The target is a PucR family transcriptional regulator from Lactobacillaceae. Its site combines beta strands, which offer backbone hydrogen bonds, with a largely hydrophobic surface extending onto neighbouring helices. The binder is a 72-residue minibinder.

Target sequence: MPKKWLEAQLPLRIKNVIIFKVKNTNEIALLFQSQEPDANKVLQTLADELKEALSIQLCFAFGNPYEAITNISSSFIEAKSALDEATRLFNPNVVNYYHPKGLVGLFENTNEESIHYYCEKILKDLAYPNDQSQKELRNTLKHYLDYNCEITKTATALYLHRNTIKYRIKQCEKLLGLSVKDPENSLNLRLALELSESGNESSEQAEPGA

Starting design: QYISFKRYARRVLRAEVNGESPEEVSDDEELDESKLSDPGLALLDLFDNELEDVKPVPVENIPDNFRFVVIR

Predicted structure:
Amino acid sequence: MPKKWLEAQLPLRIKNVIIFKVKNTNEIALLFQSQEPDANKVLQTLADELKEALSIQLCFAFGNPYEAITNISSSFIEAKSALDEATRLFNPNVVNYYHPKGLVGLFENTNEESIHYYCEKILKDLAYPNDQSQKELRNTLKHYLDYNCEITKTATALYLHRNTIKYRIKQCEKLLGLSVKDPENSLNLRLALELSESGNESSEQAEPGA
Amino acid sequence: QYISFKRYARRVLRAEVNGESPEEVSDDEELDESKLSDPGLALLDLFDNELEDVKPVPVENIPDNFRFVVIR
């Protein structure tokens, strides 16, 4: 990465940018006003120029904005996390954003292929279901576990009869080859359901507020 | 007129500990780290251990609302 070139070019394109070297790495950190318009477009343009001129692939990651200087370390940690996640991909996006991940954030140092493998090992066909029947089983299992395996609460939440919940949980146990109520199984199932949730959505999250 | 951002951050932290505005705090006073909040300690760790300033900046160019980007 052409660090000195970037250090010279970035102040010309982003107003009032503050540039840091990230110690013990080949990374640069930028700190700037969170309301700076088009920063993502400026960074995309720089990356395109370097790719065309030097065949260099850059990746950028934005942390969330913060109003208090005492909290900006959170923005850096978020940016690093998003950058690490993005660069695990075979063909990473040039511009990336931190999105809150809840429980998934605890695994920020685990590559996505390993997470995907864990989810498929634990949930089998229910990890990333393709047909409607399996999607319904996955959804029923998720609610059942969320309600501490209480059939009545699960049935109420899903607007289904209790017997339907019993049947579907029995089918889940058959597919998984395990008892859902067993504490160790329940723990692994809850974790795998949380970690695989993003892979079961059809839309990407919007950029966090500006 | 020019300051490293690390010095500016320490000035803000001293002001917070002392209950003063950043403009009223002497740059030469030692920061009492035992009185810092968890976010304040994280800020010190960031600039002491993770980041190195490239150039000092004009104080008037330091923004009041911040976002990091990291480049690899």

Structures and outcomes here are computed rather than measured, with each effect judged by comparing predicted interfaces. All edits are to the binder, and each variant is built on and compared with the best design so far.

## Position 61

Asn61 to Gln leaves predicted affinity about the same. This loop residue still touches target Asn16 but loses its hydrogen bond to it, suggesting that the bond contributes little. The edit is not kept.

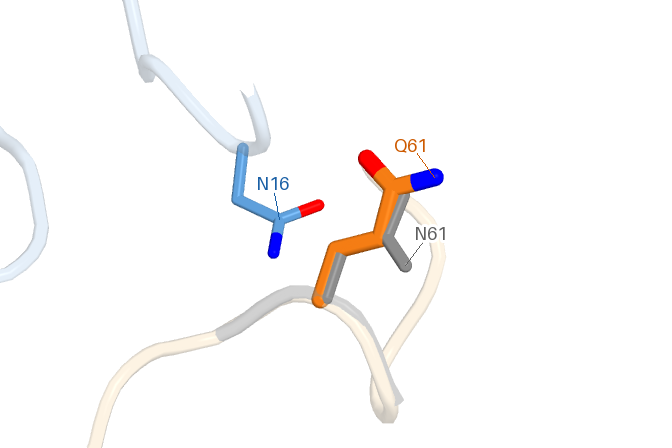
Asn61 to Gln beside target Asn16, with the old side chain gray, the new one orange and the target blue. The close-ups each come from a single predicted structure, whose polar contacts are dashed; the description keeps to bonds found in a majority of the models.

## Positions 57, 69 and 71

With Val57 to Ile, Val69 to Phe and Ile71 to Tyr, computed binding goes down. Loop residue 57 stays against target Ile18. In the binder's second strand, Phe69 adds target Leu30, while Tyr71 trades it for target Leu6. Two new rings may crowd this face of the strand, though neither is tested alone.

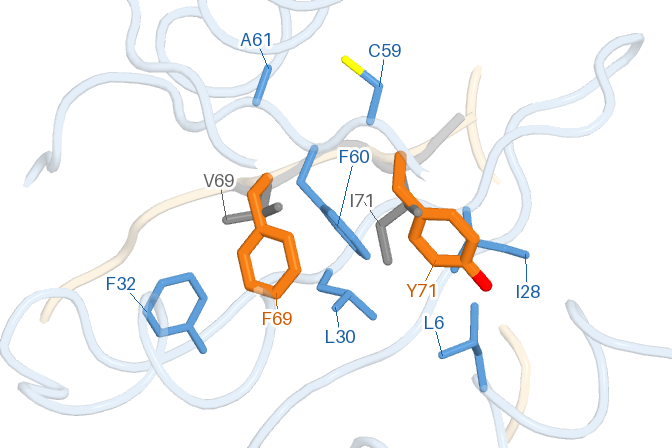
Val69 to Phe and Ile71 to Tyr near target Leu6, Ile28, Leu30 and Phe60.

## Position 66

Phe66 to Tyr makes little difference to predicted binding. The ring keeps target Leu31 but shifts from target Ile69 and Ile72 to Ile18, Phe32 and Gln33. Backbone pairing with target Tyr66 persists, and the new packing may offset the old.

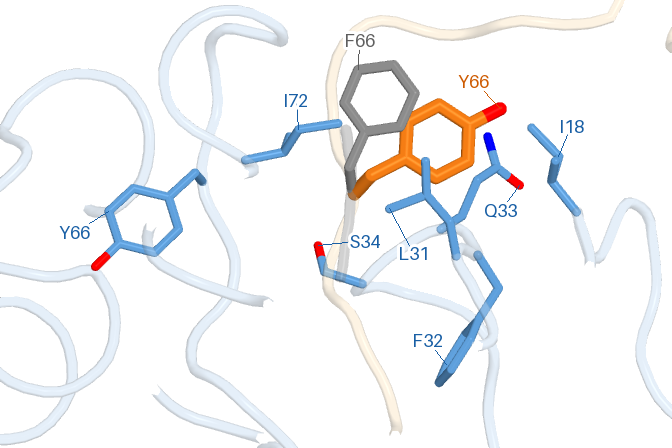
Phe66 to Tyr among target Ile18, Leu31, Gln33 and Ile72.

## Positions 51, 69 and 71

Leu51 to Lys, Val69 to Ile and Ile71 to Leu give a far poorer predicted binder. No reliable bound arrangement emerges, so the new contacts are unknown. Binder Leu51 originally rests against target Phe20, Val22 and Phe76, and placing a charge in that hydrophobic patch is one plausible cause.

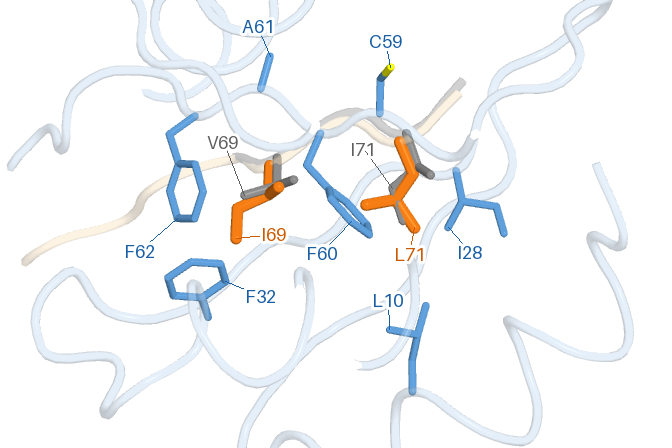
Ile71 to Leu and Val69 to Ile with target Ile28, Phe32, Phe60 and Phe62.

## Positions 9, 68 and 72

Ala9 to Leu, Phe68 to Tyr and Arg72 to Glu are together computed to be strongly unfavorable. Binder Leu9 makes no lasting target contact, and Tyr68 keeps the old ring's neighbours. At the binder's C-terminus, Glu72 loses salt bridges to target Glu27 and Asp84 and a hydrogen bond to Thr87. It also puts negative charge beside target Glu27, making repulsion a likely contributor.

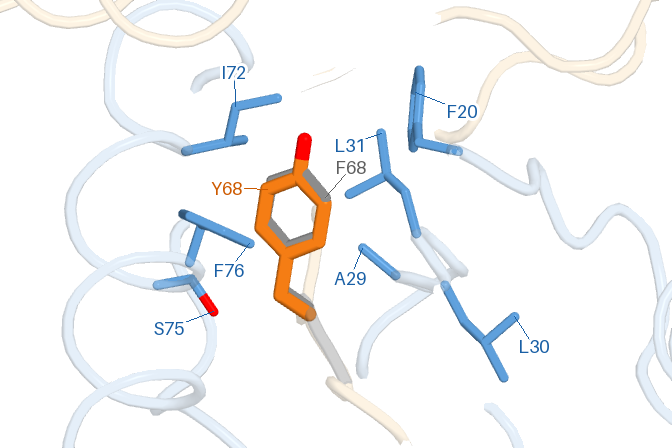
Phe68 to Tyr among target Phe20, Leu31, Ile72 and Phe76.

## Position 69

After Val69 to Ala, computed binding holds roughly level. The smaller side chain loses target Leu43 and Phe60 but retains Phe32, Phe62 and the backbone bond to Leu30. Valine's extra bulk appears dispensable.

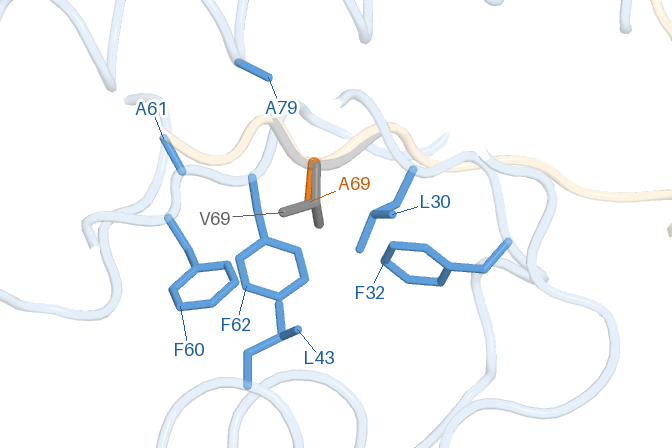
Val69 to Ala near target Phe32, Leu43, Phe60 and Phe62.

## Position 72

With Arg72 to His, predicted affinity decreases. Histidine keeps the backbone bond to target Cys59 but loses both salt bridges and the hydrogen bond to target Thr87. Shorter and mostly uncharged, it probably cannot engage the target's two acidic residues as arginine does.

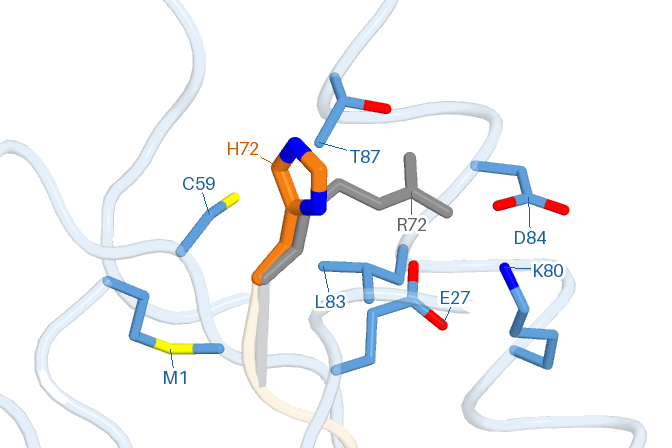
Arg72 to His near target Glu27, Asp84 and Thr87.

## Positions 39, 53 and 69

Pro39 to Ser, Asp53 to Phe and Val69 to Phe make predicted binding weaker. Binder residue 39 still only grazes the target, and residue 53 stays against target Phe20. Binder Phe69 gains target Leu30 but loses Phe60. Its presence in a second losing variant suggests, without proving, that the ring fits poorly.

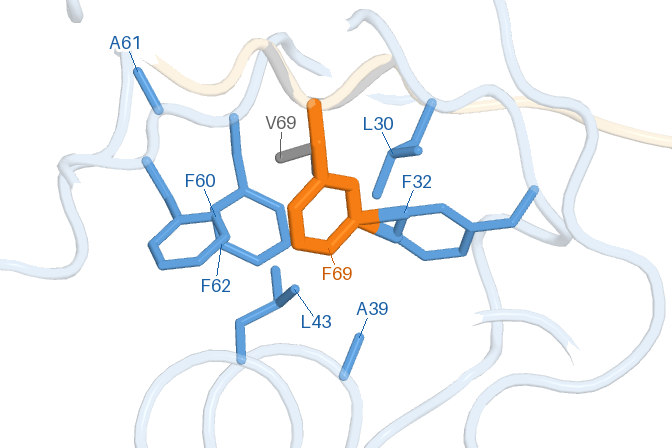
Val69 to Phe among target Leu30, Phe32, Phe60 and Phe62.

## Positions 50, 51 and 70

Combining Glu50 to Ile, Leu51 to Trp and Val70 to Trp is computed to be unfavorable. Binder Ile50 gains target Phe76. Binder Trp51 loses target Val22, which Trp70 picks up along with a hydrogen bond to target Glu27. Binder Phe47, Asp53 and Val54 each lose packing, so the large rings may displace their surroundings.

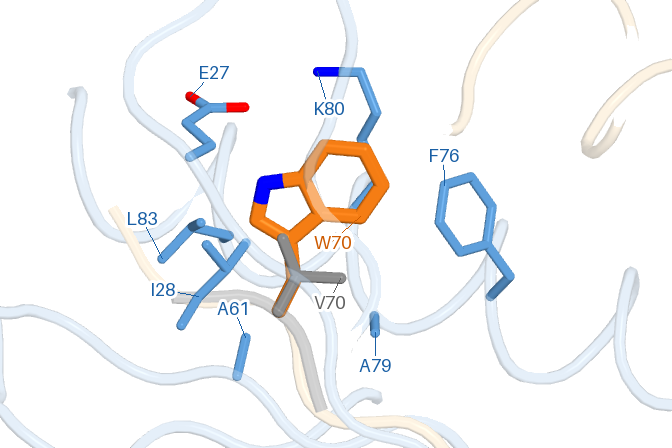
Val70 to Trp near target Glu27, Phe76, Ala79 and Leu83.

## Position 71

Ile71 to Leu is computed to be about neutral. Both isomers touch target Ile28, Leu30 and Phe60 and keep the same backbone pairing, so the branching seems unimportant. The starting design remains the best design so far.

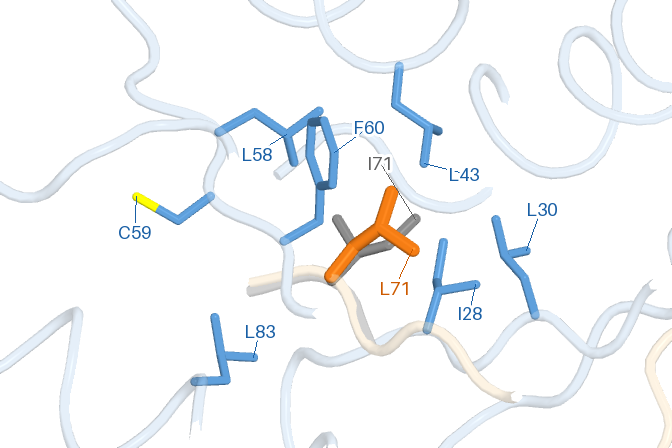
Ile71 to Leu beside target Ile28, Leu30 and Phe60.

## Position 5

With Phe5 to Met, predicted affinity increases greatly, and this becomes the best design so far. From the binder's first helix, phenylalanine touches target Ile18, Phe20, Leu31, Ile69 and Ile72, whereas methionine keeps only Ile18 and Phe20. Elsewhere, binder Asn65 gains packing against target Ser34, and binder Phe66 against target Ala68. The contacts alone do not explain so large a gain, but a slimmer, flexible side chain may let the binder settle more comfortably.

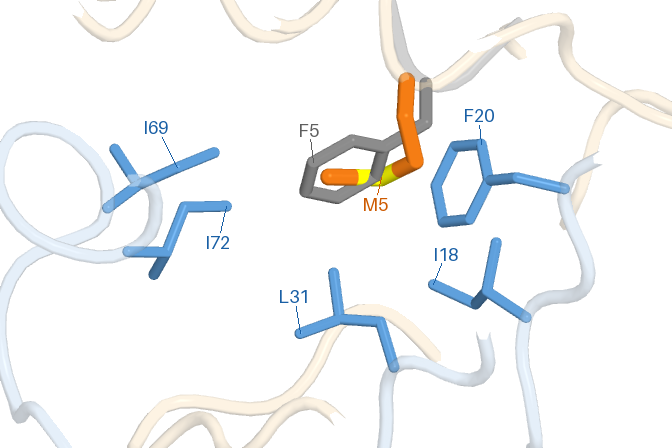
Phe5 to Met near target Ile18, Phe20, Leu31, Ile69 and Ile72.

## Positions 48, 50 and 68

Adding Asp48 to Leu, Glu50 to His and Phe68 to Tyr to the Met5 design yields a poorer predicted binder. Binder residues 48 and 50 keep their backbone bonds to target Lys23, and His50 gains target Phe76. Binder Tyr68 again preserves its contacts, leaving the decline unexplained. Burying its hydroxyl among mostly nonpolar neighbours may be costly.

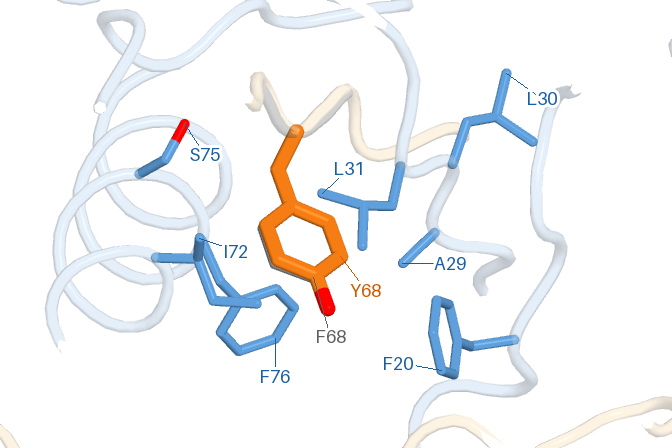
Phe68 to Tyr beside target Phe20, Ala29, Ser75 and Phe76.

## Positions 53, 61 and 66

With Asp53 to Gln, Asn61 to Gln and Phe66 to Met, computed binding goes up, and all three join Met5 in the best design so far. Binder Gln53 reaches target Ile18 as well as Phe20, while Gln61 again loses its hydrogen bond. Binder Met66 exchanges target Ala68 for Phe32, retaining Leu31, Ile69 and Ile72, and binder Met5 now reaches target Leu31. Removing a charge beside hydrophobic residues and allowing more adaptable packing could both help, but no single edit can be credited.

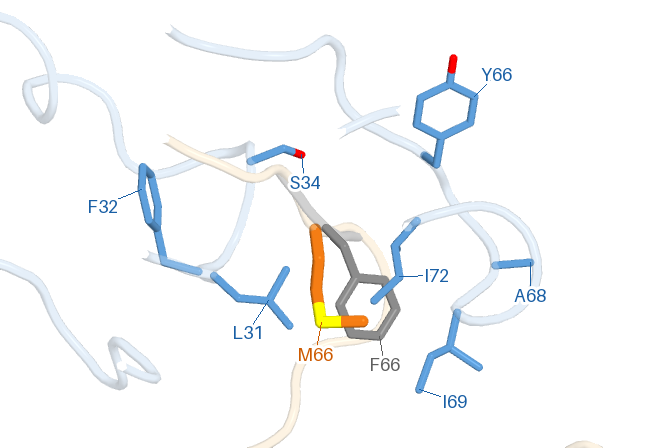
Phe66 to Met among target Leu31, Phe32, Ile69 and Ile72.

## Positions 41, 42 and 65

Leu41 to Arg, Ala42 to Ser and Asn65 to Gly leave predicted binding essentially unchanged and are not kept. The two helix positions have little or no target contact before or after. Binder Gly65 retains only its backbone pairing with target Ser34, suggesting that asparagine's other contacts with target Ser34 and Glu67 are dispensable.

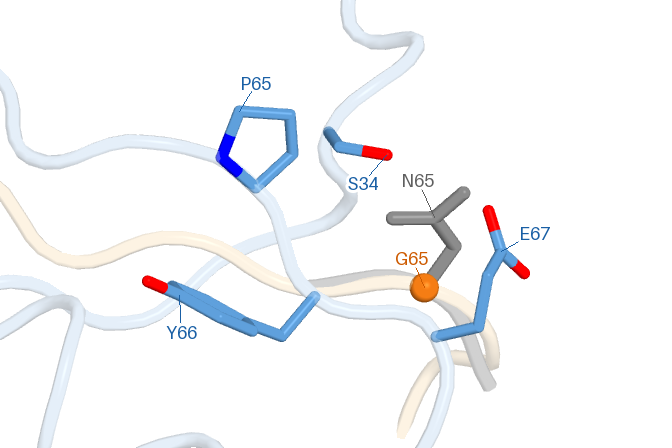
Asn65 to Gly near target Ser34 and Glu67.

## Positions 5, 54 and 64

After Met5 to Val, Val54 to Trp and Asp64 to Phe, predicted affinity decreases. Binder Val5 loses target Leu31 and Ile69, both of which methionine touches in the best design so far. Binder Trp54 loses target Phe20, and residue 64 remains peripheral. Either packing loss could contribute.

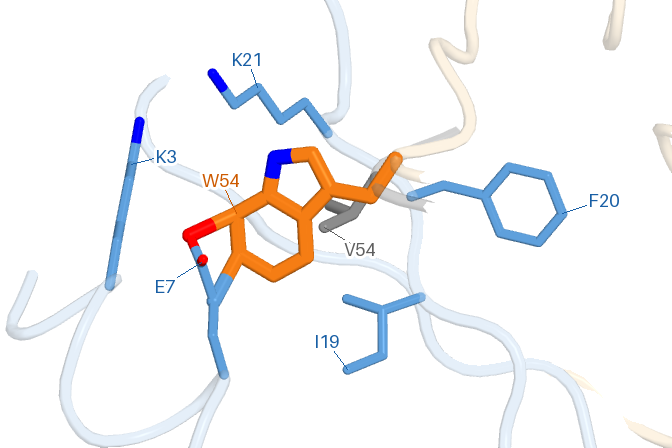
Val54 to Trp beside target Glu7, Ile19 and Phe20.

## Position 46

Leu46 to His makes predicted binding weaker. Both side chains reach from the binder's second helix to target Ser73 and Phe76, but nearby packing shifts: despite gains elsewhere, binder Phe47 loses target Ile72 and binder Leu51 loses target Val22. A polar ring probably suits this surface less well than leucine.

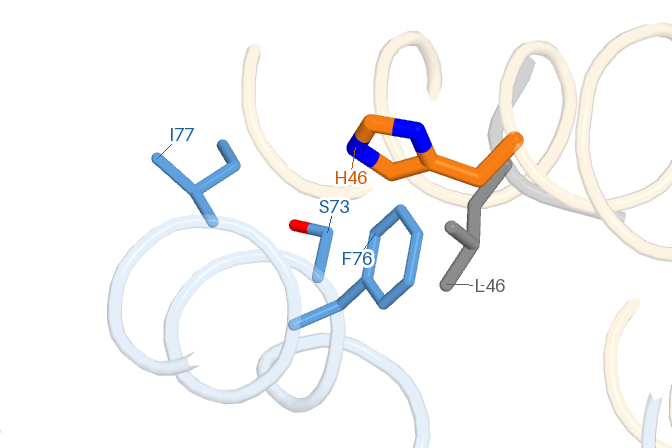
Leu46 to His near target Ser73, Phe76 and Ile77.

## The final design

The best design overall carries Phe5 to Met, Asp53 to Gln, Asn61 to Gln and Phe66 to Met. It is a far better predicted binder than the starting design, with a confidently modelled interface.

Final sequence: QYISMKRYARRVLRAEVNGESPEEVSDDEELDESKLSDPGLALLDLFDNELEQVKPVPVEQIPDNMRFVVIR

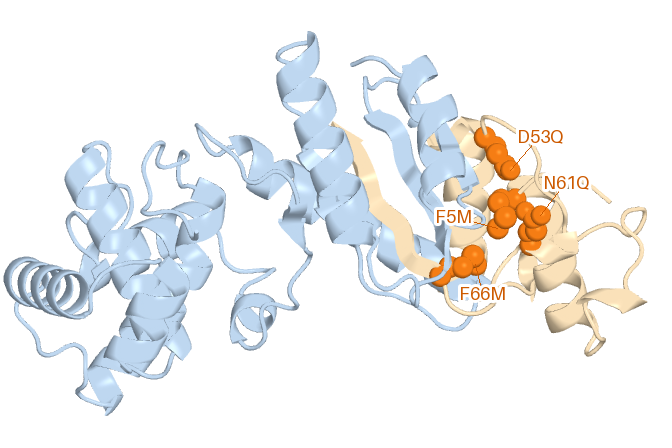
The final complex, with the target pale blue, the binder pale orange and side chains that differ from the start as orange spheres.

## What the predictions favor

The modelled interface rests on backbone pairing along binder residues 50 to 54 and 65 to 72, supported by hydrophobic residues such as Phe47, Leu51, Val54, Phe68 and Val70. Single edits give the clearest preferences: methionine over phenylalanine at binder position 5, leucine over histidine at 46, and arginine over histidine at 72, facing target Glu27 and Asp84. Binder Gln53, Gln61 and Met66 are favored as a group. Position 69 accepts valine or alanine, and 71 isoleucine or leucine.

Evidence from combined edits is less certain, but argues against valine at binder position 5, lysine at 51, tyrosine at 68, glutamate at 72, and large aromatics at 51, 54 and 69 to 71. Overall, the predictions favor preserved strand pairing, moderately sized hydrophobic side chains around it, and a long, positively charged residue at the binder's C-terminus.